Nanobody design against a ribonuclease P protein

The target is the protein component of ribonuclease P, the enzyme that trims the 5′ ends of precursor tRNAs, from a Rhodobiaceae bacterium.

Target sequence: MSSLIKQKNSLDKQQRIERVVKRSDFIRASKTKPIISRGIILQIFKRGNEENPRYGITVTKKIGNAIIRNRIKRRLRHAIKQLLPKYGKSGYDYILIATNEIHNLTWKDILEEIVNALEGTSE

Starting nanobody: DVQLVESGGGLVNPGGSLRLSCAASGRTSSIRTMGWFRQAPGKEREFVVAIGLLGATKDAVSLEGRFTISRDNAKNTVYLQINSLRPEDTAVYYCASARRYLRDTVADLSKWNYWGQGTLVTVSS

Here is the predicted structure of the unmutated complex.
Amino acid sequence: MSSLIKQKNSLDKQQRIERVVKRSDFIRASKTKPIISRGIILQIFKRGNEENPRYGITVTKKIGNAIIRNRIKRRLRHAIKQLLPKYGKSGYDYILIATNEIHNLTWKDILEEIVNALEGTSE
Amino acid sequence: DVQLVESGGGLVNPGGSLRLSCAASGRTSSIRTMGWFRQAPGKEREFVVAIGLLGATKDAVSLEGRFTISRDNAKNTVYLQINSLRPEDTAVYYCASARRYLRDTVADLSKWNYWGQGTLVTVSS
């Protein structure tokens, strides 16, 4: 009973991807050295705990009107949630900031740029 | 190291099609971008098409979509489908790989880390 339950609980403890919600946590990440990629900027903050990885998304008014910004937020949310299970680390916050070049990126471009920023393989 | 081996070249008639293959071996986990270049007799090596690890593609605009790249990550192989072949497509075709994701600098030969030996495609005139 206990060993099977422990094994099953270990598998069930697969990373959950949570969202950064506190403004102070966005500010904290903004003080790190940014990783600049095409169409995105990535900020990574090590919380120093074993909690799940978290993500945040910033799309400023410079990027477009509310319709455009919400579409970009939705695309970036789907992308980071798809990628963090493989590329994210427990106890880390990952903040994606859209830049104007994001308008020129396809869906696959967005995925490539995020992963390359996470792994340091961008141009 | 990464080693790249092209295959599938040969003699074809105008309007025909060919599919080239490039198999990568060695430190394949370091590969982020793979692509195809070509070099016609007396000309400089030129960019044809590239593909990223997650499937983003970039192709040379002058080739008008006749060149399609695909990638099988499980086999560490990329393919180049060449359609509507013309005599000016006659060239040695080279596979290349890069440790970085390339998009804006795909035509810069210095950004590519490893090169295959090339495979000859001849289109009869």

The site centres on the target's last helix. It offers a hydrophobic patch (Leu111 and Val115, with Leu83 and Tyr87 nearby) among polar residues, notably Asp109, Glu112, Glu113, Asn116 and Glu119. The target's loop residue Arg38 and its tail, Thr121 to Glu123, flank the site.

The nanobody binding loops are CDR1, CDR2 and CDR3, and its residues are numbered sequentially. All mutations are in the nanobody. Every structure and outcome here comes from computation, and none from experiment.

What happens when Leu54 in CDR2 changes to Ile and Arg100 in CDR3 to Val?

Prediction: The candidate ranks far lower than the start and is dropped. Leu54 lies against target Leu111, Glu112 and Val115, and Arg100 against target Thr121. Side chains that branch close to the backbone may fit these places poorly, but the candidate has no reliable pose in which to check.

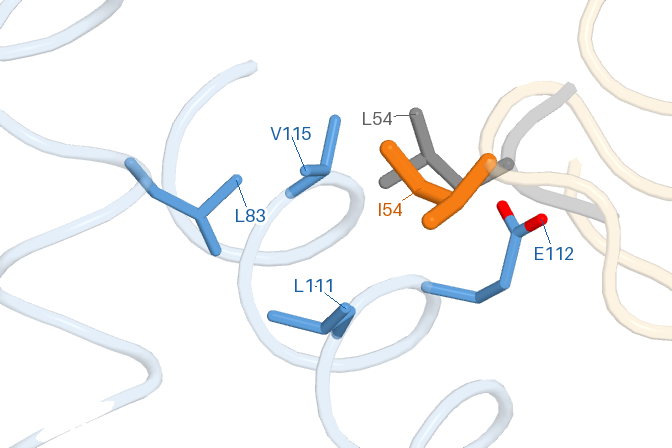
Leu54 to Ile near target Leu83, Leu111, Glu112 and Val115, with the old side chain gray, the new one orange and the target's residues blue. Here and below, any dashes link polar atoms that lie close in one sampled model; the discussion ignores those that don't recur across predictions.

How does the design respond to Tyr101 to Trp and Asp104 to Met, both in CDR3?

Prediction: Predicted affinity rises, making this the best design so far. Like the tyrosine, Trp101 rests on target Glu112 and Asn116 and pairs its backbone with target Thr121. It adds a hydrogen bond to target Glu113 and a backbone pairing with target Glu123. Met104 gives up the aspartate's salt bridge to target Arg38, while binder Arg103 switches its salt bridge from target Asp109 to Glu113. A broad ring bearing a hydrogen-bond donor plausibly suits this acidic helix, though either mutation could supply the gain.

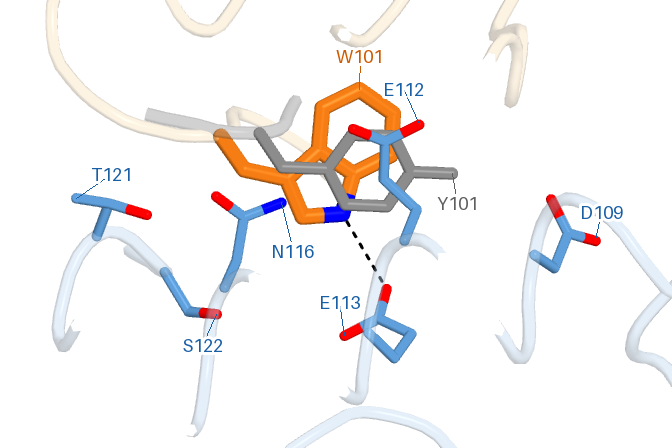
Tyr101 to Trp, with target Glu112, Glu113, Asn116 and Thr121.

What follows from Gly52 to Asp in CDR2 together with Arg100 to Tyr?

Prediction: The pair is predicted to be very damaging, leaving no dependable pose. Gly52 grazes target Glu112, so an aspartate there might be repelled. Arg100, which now also hydrogen-bonds to the backbone of target Ser122, may be missed as well.

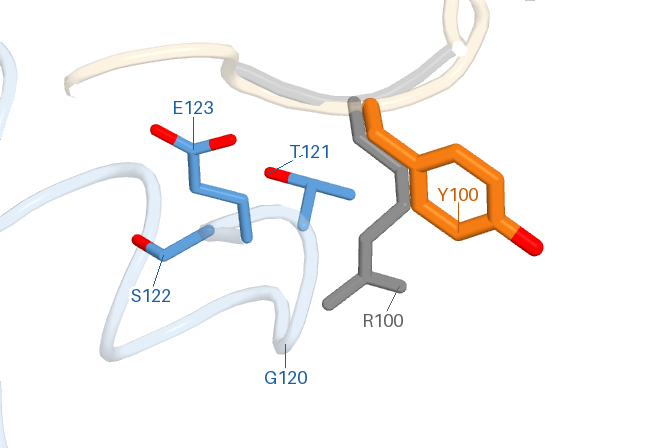
Arg100 to Tyr, overlaid on the earlier pose beside target Thr121, Ser122 and Glu123.

Where does a candidate with Arg100 to Leu, Trp101 to Thr and Arg103 to Tyr rank?

Prediction: It ranks far lower and cannot be placed with confidence. The original residues together engage the target's helix and tail. Threonine probably cannot cover target Glu112 and Asn116 as the tryptophan does, but three simultaneous changes obscure the cause.

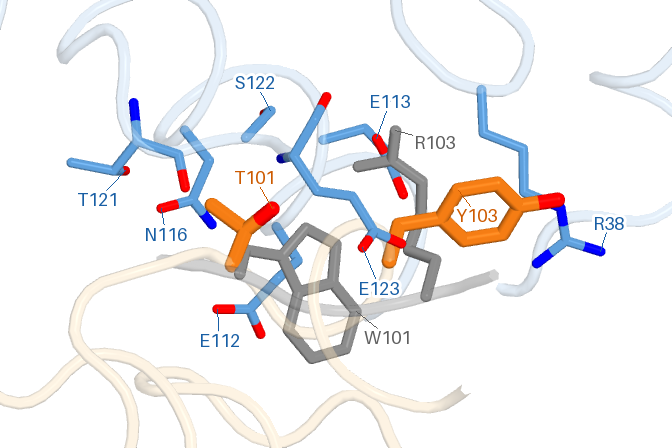
Arg103 to Tyr and Trp101 to Thr, overlaid on the earlier pose near target Arg38, Glu112, Glu113 and Asn116.

What is the effect of Leu54 to Trp with Arg100 to Met?

Prediction: Predicted affinity falls steeply. Trp54 keeps the leucine's contacts and extends to target Leu83 and Tyr87. Met100 lies along target Ser122 and Glu123 without the arginine's hydrogen bond, and binder Trp101 loses its packing against target Asn116. The bulky ring may shift the fit, or losing the arginine may outweigh the wider coverage of the patch.

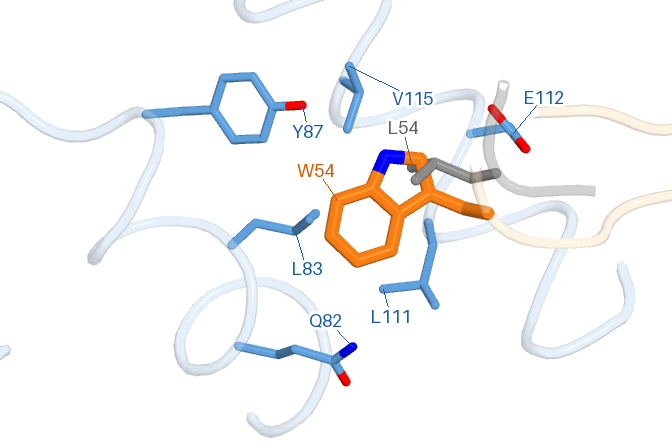
Leu54 to Trp among target Leu83, Tyr87, Leu111 and Val115.

How do Arg99 to Ser and Thr105 to Ser, both in CDR3, fare?

Prediction: They are predicted to be advantageous, and both enter the best design so far. Position 99 only brushes target Thr121 before and after, and Ser105 preserves the threonine's hydrogen bond to target Glu123. Some contacts elsewhere disappear, including the backbone pairing of binder Trp101 with target Glu123, so the contacts do not explain the gain.

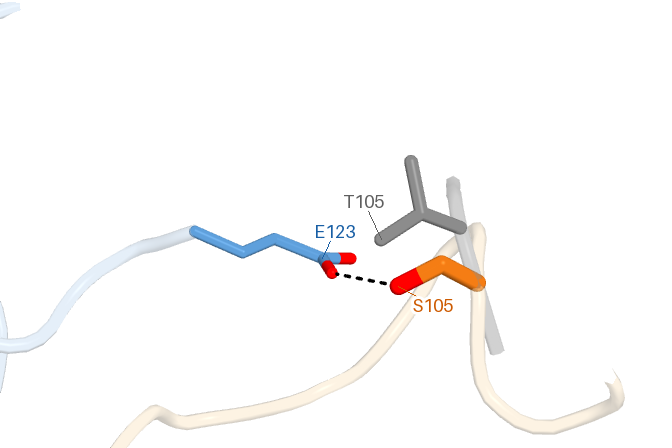
Thr105 to Ser beside target Glu123.

What comes of changing Leu102 to Gly and Arg103 to Gln in CDR3?

Prediction: These mutations are expected to reduce affinity greatly. Arg103 forms a salt bridge with target Glu113 and leans on target Arg38 despite their like charges, whereas Gln103 merely skims Arg38. Binder Arg32 and Arg100 also lose hydrogen bonds to the target's tail. Position 102 makes little contact either way, although a glycine there could loosen the loop.

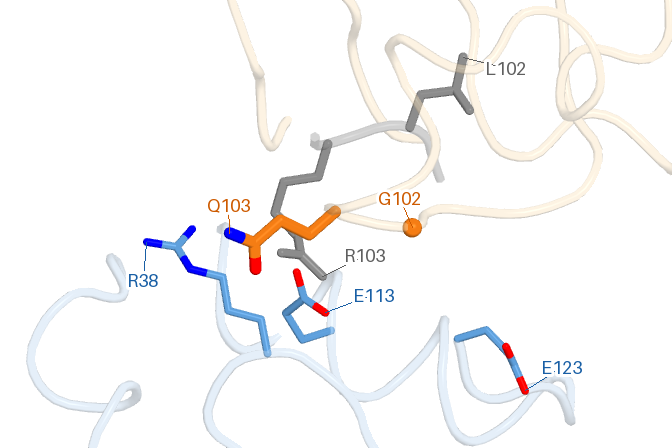
Arg103 to Gln and Leu102 to Gly, with target Arg38, Glu113 and Glu123.

What if Ala56 in CDR2 changes to Met and Leu102 to Phe?

Prediction: The candidate ranks much lower, with no trustworthy pose. Ala56 sits against target Glu112 and hydrogen-bonds to it through the backbone. So close an approach may leave little room for methionine, though Phe102 could also contribute.

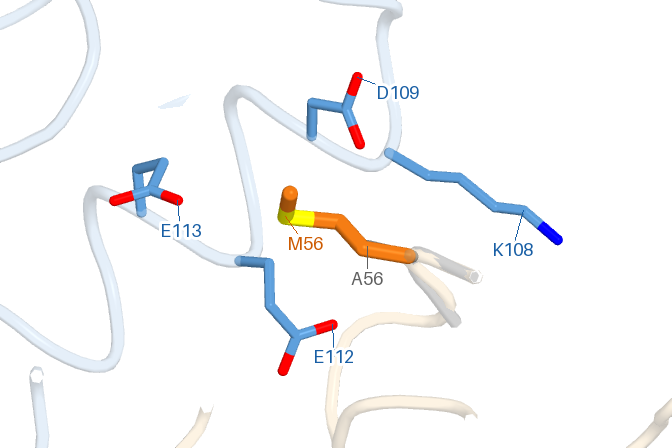
Ala56 to Met, overlaid on the earlier pose near target Lys108, Asp109 and Glu112.

How does the combination of Ala56 to Val, Arg103 to Gly and Ser105 to Gly compare?

Prediction: Predicted affinity falls sharply, and the binding arrangement becomes uncertain. Valine may crowd target Glu112, while the glycines remove side chains from positions that bond to target Glu113 and Glu123. These possibilities cannot be separated here.

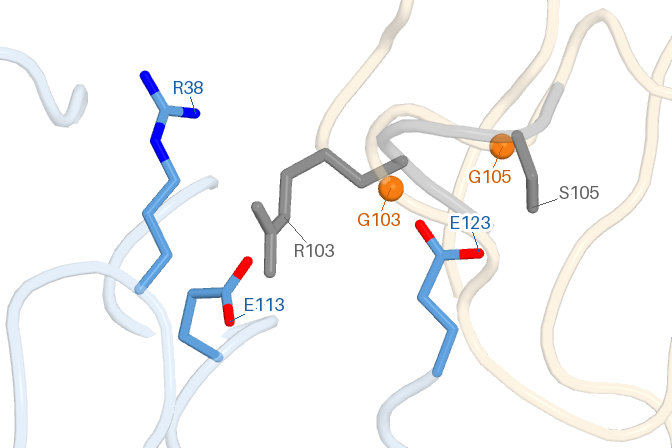
Arg103 to Gly and Ser105 to Gly, overlaid on the earlier pose with target Arg38, Glu113 and Glu123.

What results from Gly55 to Ala in CDR2, Arg103 to Leu and Ser105 to Gly?

Prediction: The set is predicted to be severely damaging, and no convincing pose emerges. The backbone of Gly55 hydrogen-bonds to target Glu112, and even a methyl group might distort that stretch of loop. The polar side chains at binder positions 103 and 105 vanish too, so the cause stays open.

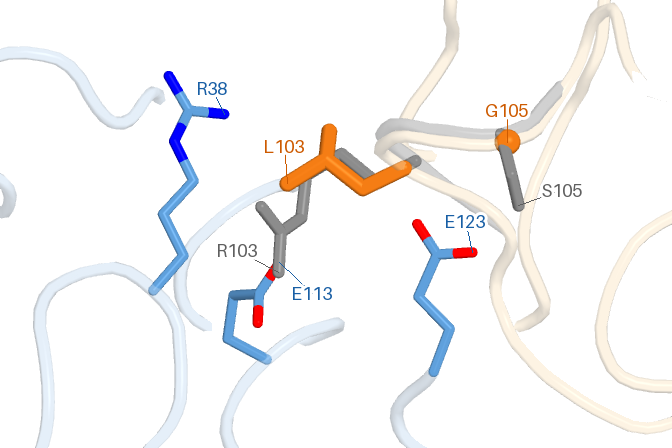
Arg103 to Leu and Ser105 to Gly, overlaid on the earlier pose with target Arg38, Glu113 and Glu123.

How does Ala56 to Arg perform alongside Ser99 to Asn?

Prediction: This candidate ranks far below the best design so far and lacks a reliable pose. Ser99 hardly meets the target, which puts more suspicion on position 56. Arginine could complement target Asp109 and Glu112 in charge, but it may be too large, and target Lys108 is also nearby.

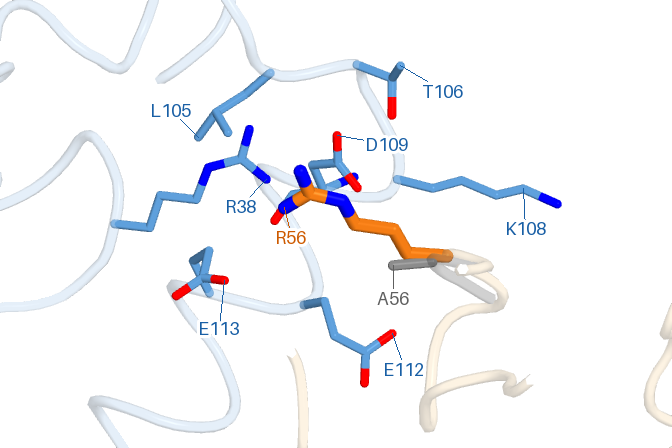
Ala56 to Arg, overlaid on the earlier pose near target Arg38, Lys108, Asp109 and Glu112.

What about Ala56 to Val with Arg103 to Ser?

Prediction: A large reduction in affinity is expected, again without a settled pose. Serine cannot reproduce the salt bridge to target Glu113. Every candidate that enlarges Ala56 also fares badly, which is consistent with crowding against target Glu112, although none tests this alone.

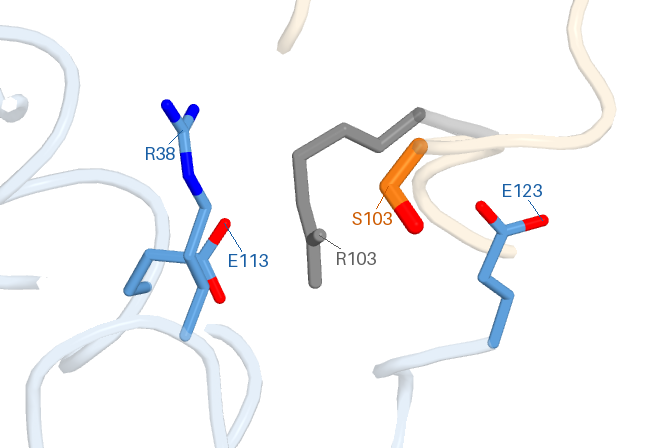
Arg103 to Ser, overlaid on the earlier pose with target Arg38, Glu113 and Glu123.

What do Trp101 to Gln and Ser105 to Asn do?

Prediction: Predicted affinity falls a long way, and the nanobody's placement is unresolved. Both new residues can form hydrogen bonds, but glutamine lacks the flat ring that lies over target Glu112 and Asn116. As with threonine at 101, losing that surface is a plausible cause. Asn105 might also disturb the bond to target Glu123.

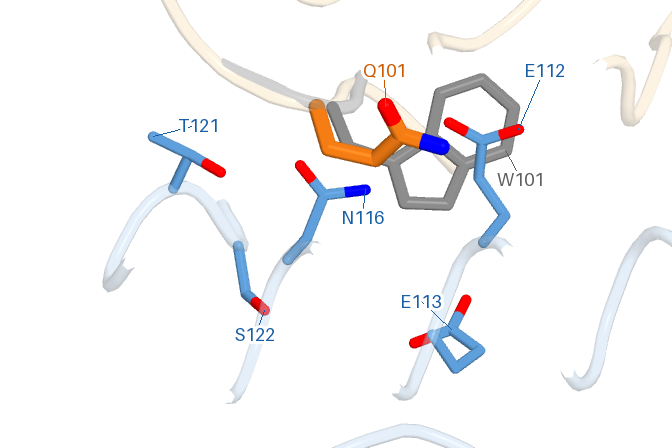
Trp101 to Gln, overlaid on the earlier pose near target Glu112, Glu113 and Asn116.

What is the outcome of Leu54 to Phe, Ser99 back to Arg and Arg103 to Gly?

Prediction: The candidate ranks higher and becomes the best design so far. Phe54 retains the contacts with target Leu111 and Val115 and the backbone bond to Glu112, and adds packing against target Leu83 and Glu112. Arg99 makes no lasting contact. Gly103 gives up the salt bridge to target Glu113 but removes a positive charge beside target Arg38, although binder Lys58 now comes near that residue. Binder Arg100 moves its hydrogen bond from the backbone of target Ser122 to that of Asn116.

Better filling of the hydrophobic patch is a reasonable explanation, but no mutation is isolated. Arg103 is evidently dispensable in this setting, so its removal need not explain the earlier losses.

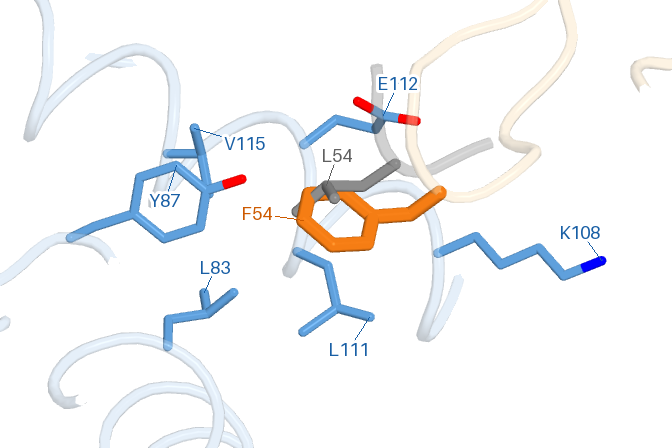
Leu54 to Phe among target Leu83, Leu111, Glu112 and Val115.

How does the design fare with Phe54 to Trp and Met104 to Tyr?

Prediction: It ranks far lower. Trp54 touches the same target residues as the phenylalanine. Tyr104 rests on target Arg38, as Met104 now does, and adds a hydrogen bond to the backbone of the target's Asn104. These contacts do not account for the decline, though the poor ranking of both Trp54 candidates suggests a size limit.

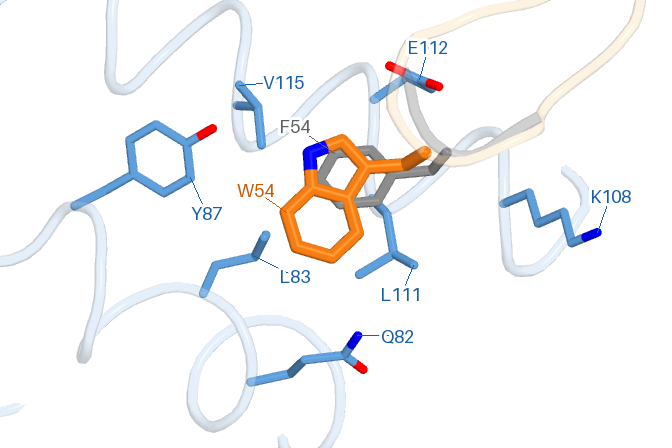
Phe54 to Trp, with target Leu83, Tyr87, Leu111 and Val115.

What happens with Leu53 to Asp, Phe54 to His and Gly55 to Asp, all in CDR2?

Prediction: The mutations are predicted to be highly damaging, and no credible pose remains. The original residues all hold target Glu112 through backbone hydrogen bonds. Aspartates would probably repel that glutamate, and the more polar histidine is likely a poorer partner for the hydrophobic patch.

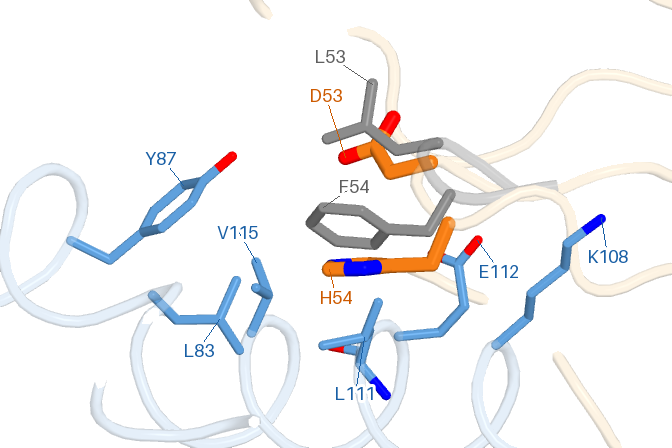
Phe54 to His and Leu53 to Asp, overlaid on the earlier pose near target Leu83, Leu111, Glu112 and Val115.

What is the effect of Arg32 to Lys in CDR1 with Trp101 to Thr?

Prediction: The pair is expected to reduce affinity substantially, and its pose is uncertain. Arg32 forms a salt bridge with target Glu119, and lysine keeps the charge with less reach. Threonine removes the ring lying across target Glu112, Glu113 and Asn116, a loss shared with other low-ranking candidates.

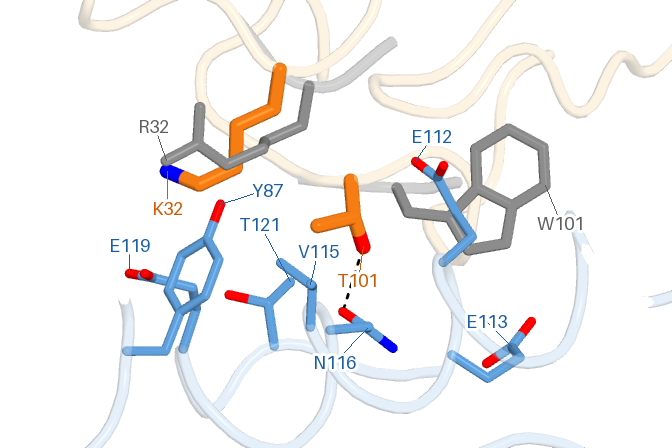
Trp101 to Thr and Arg32 to Lys, with target Glu112, Glu113, Asn116 and Glu119.

The best design overall carries Leu54 to Phe, Tyr101 to Trp, Arg103 to Gly, Asp104 to Met and Thr105 to Ser. It ranks far higher than the start, and its interface is predicted with confidence.

Final sequence: DVQLVESGGGLVNPGGSLRLSCAASGRTSSIRTMGWFRQAPGKEREFVVAIGLFGATKDAVSLEGRFTISRDNAKNTVYLQINSLRPEDTAVYYCASARRWLGMSVADLSKWNYWGQGTLVTVSS

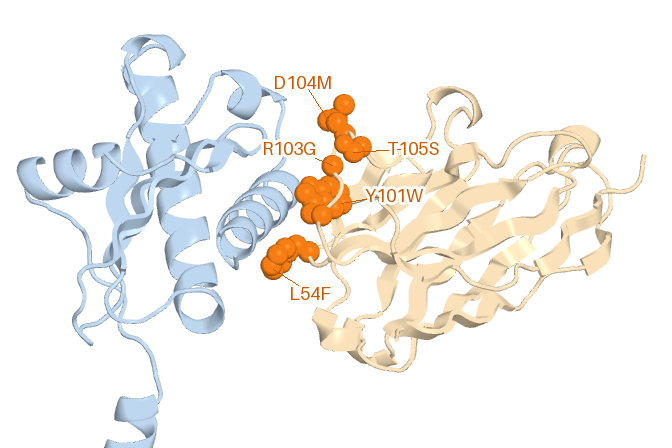
The final complex, with the target pale blue, the binder pale orange and the side chains that differ from the start as orange spheres.

The predictions favor a binder that holds target Glu112 with the backbone of positions 53 to 55 and covers the hydrophobic patch from position 54, where the best design has phenylalanine. They favor small residues at 52, 55 and 56, and an aromatic ring at 101, with tryptophan both covering the helix and bonding to target Glu113. The best design also keeps Arg32 for target Glu119 and Arg100 for target Asn116, and sets Met104 against target Arg38. Position 99 accepts arginine or serine, and 103 can be glycine in the final setting.

The predictions disfavor acidic residues in CDR2 near target Glu112, isoleucine, histidine or tryptophan at 54, larger side chains at 56, loss of the ring at 101, and replacement of Arg100. Because every candidate combines mutations, these preferences are inferred from patterns across candidates.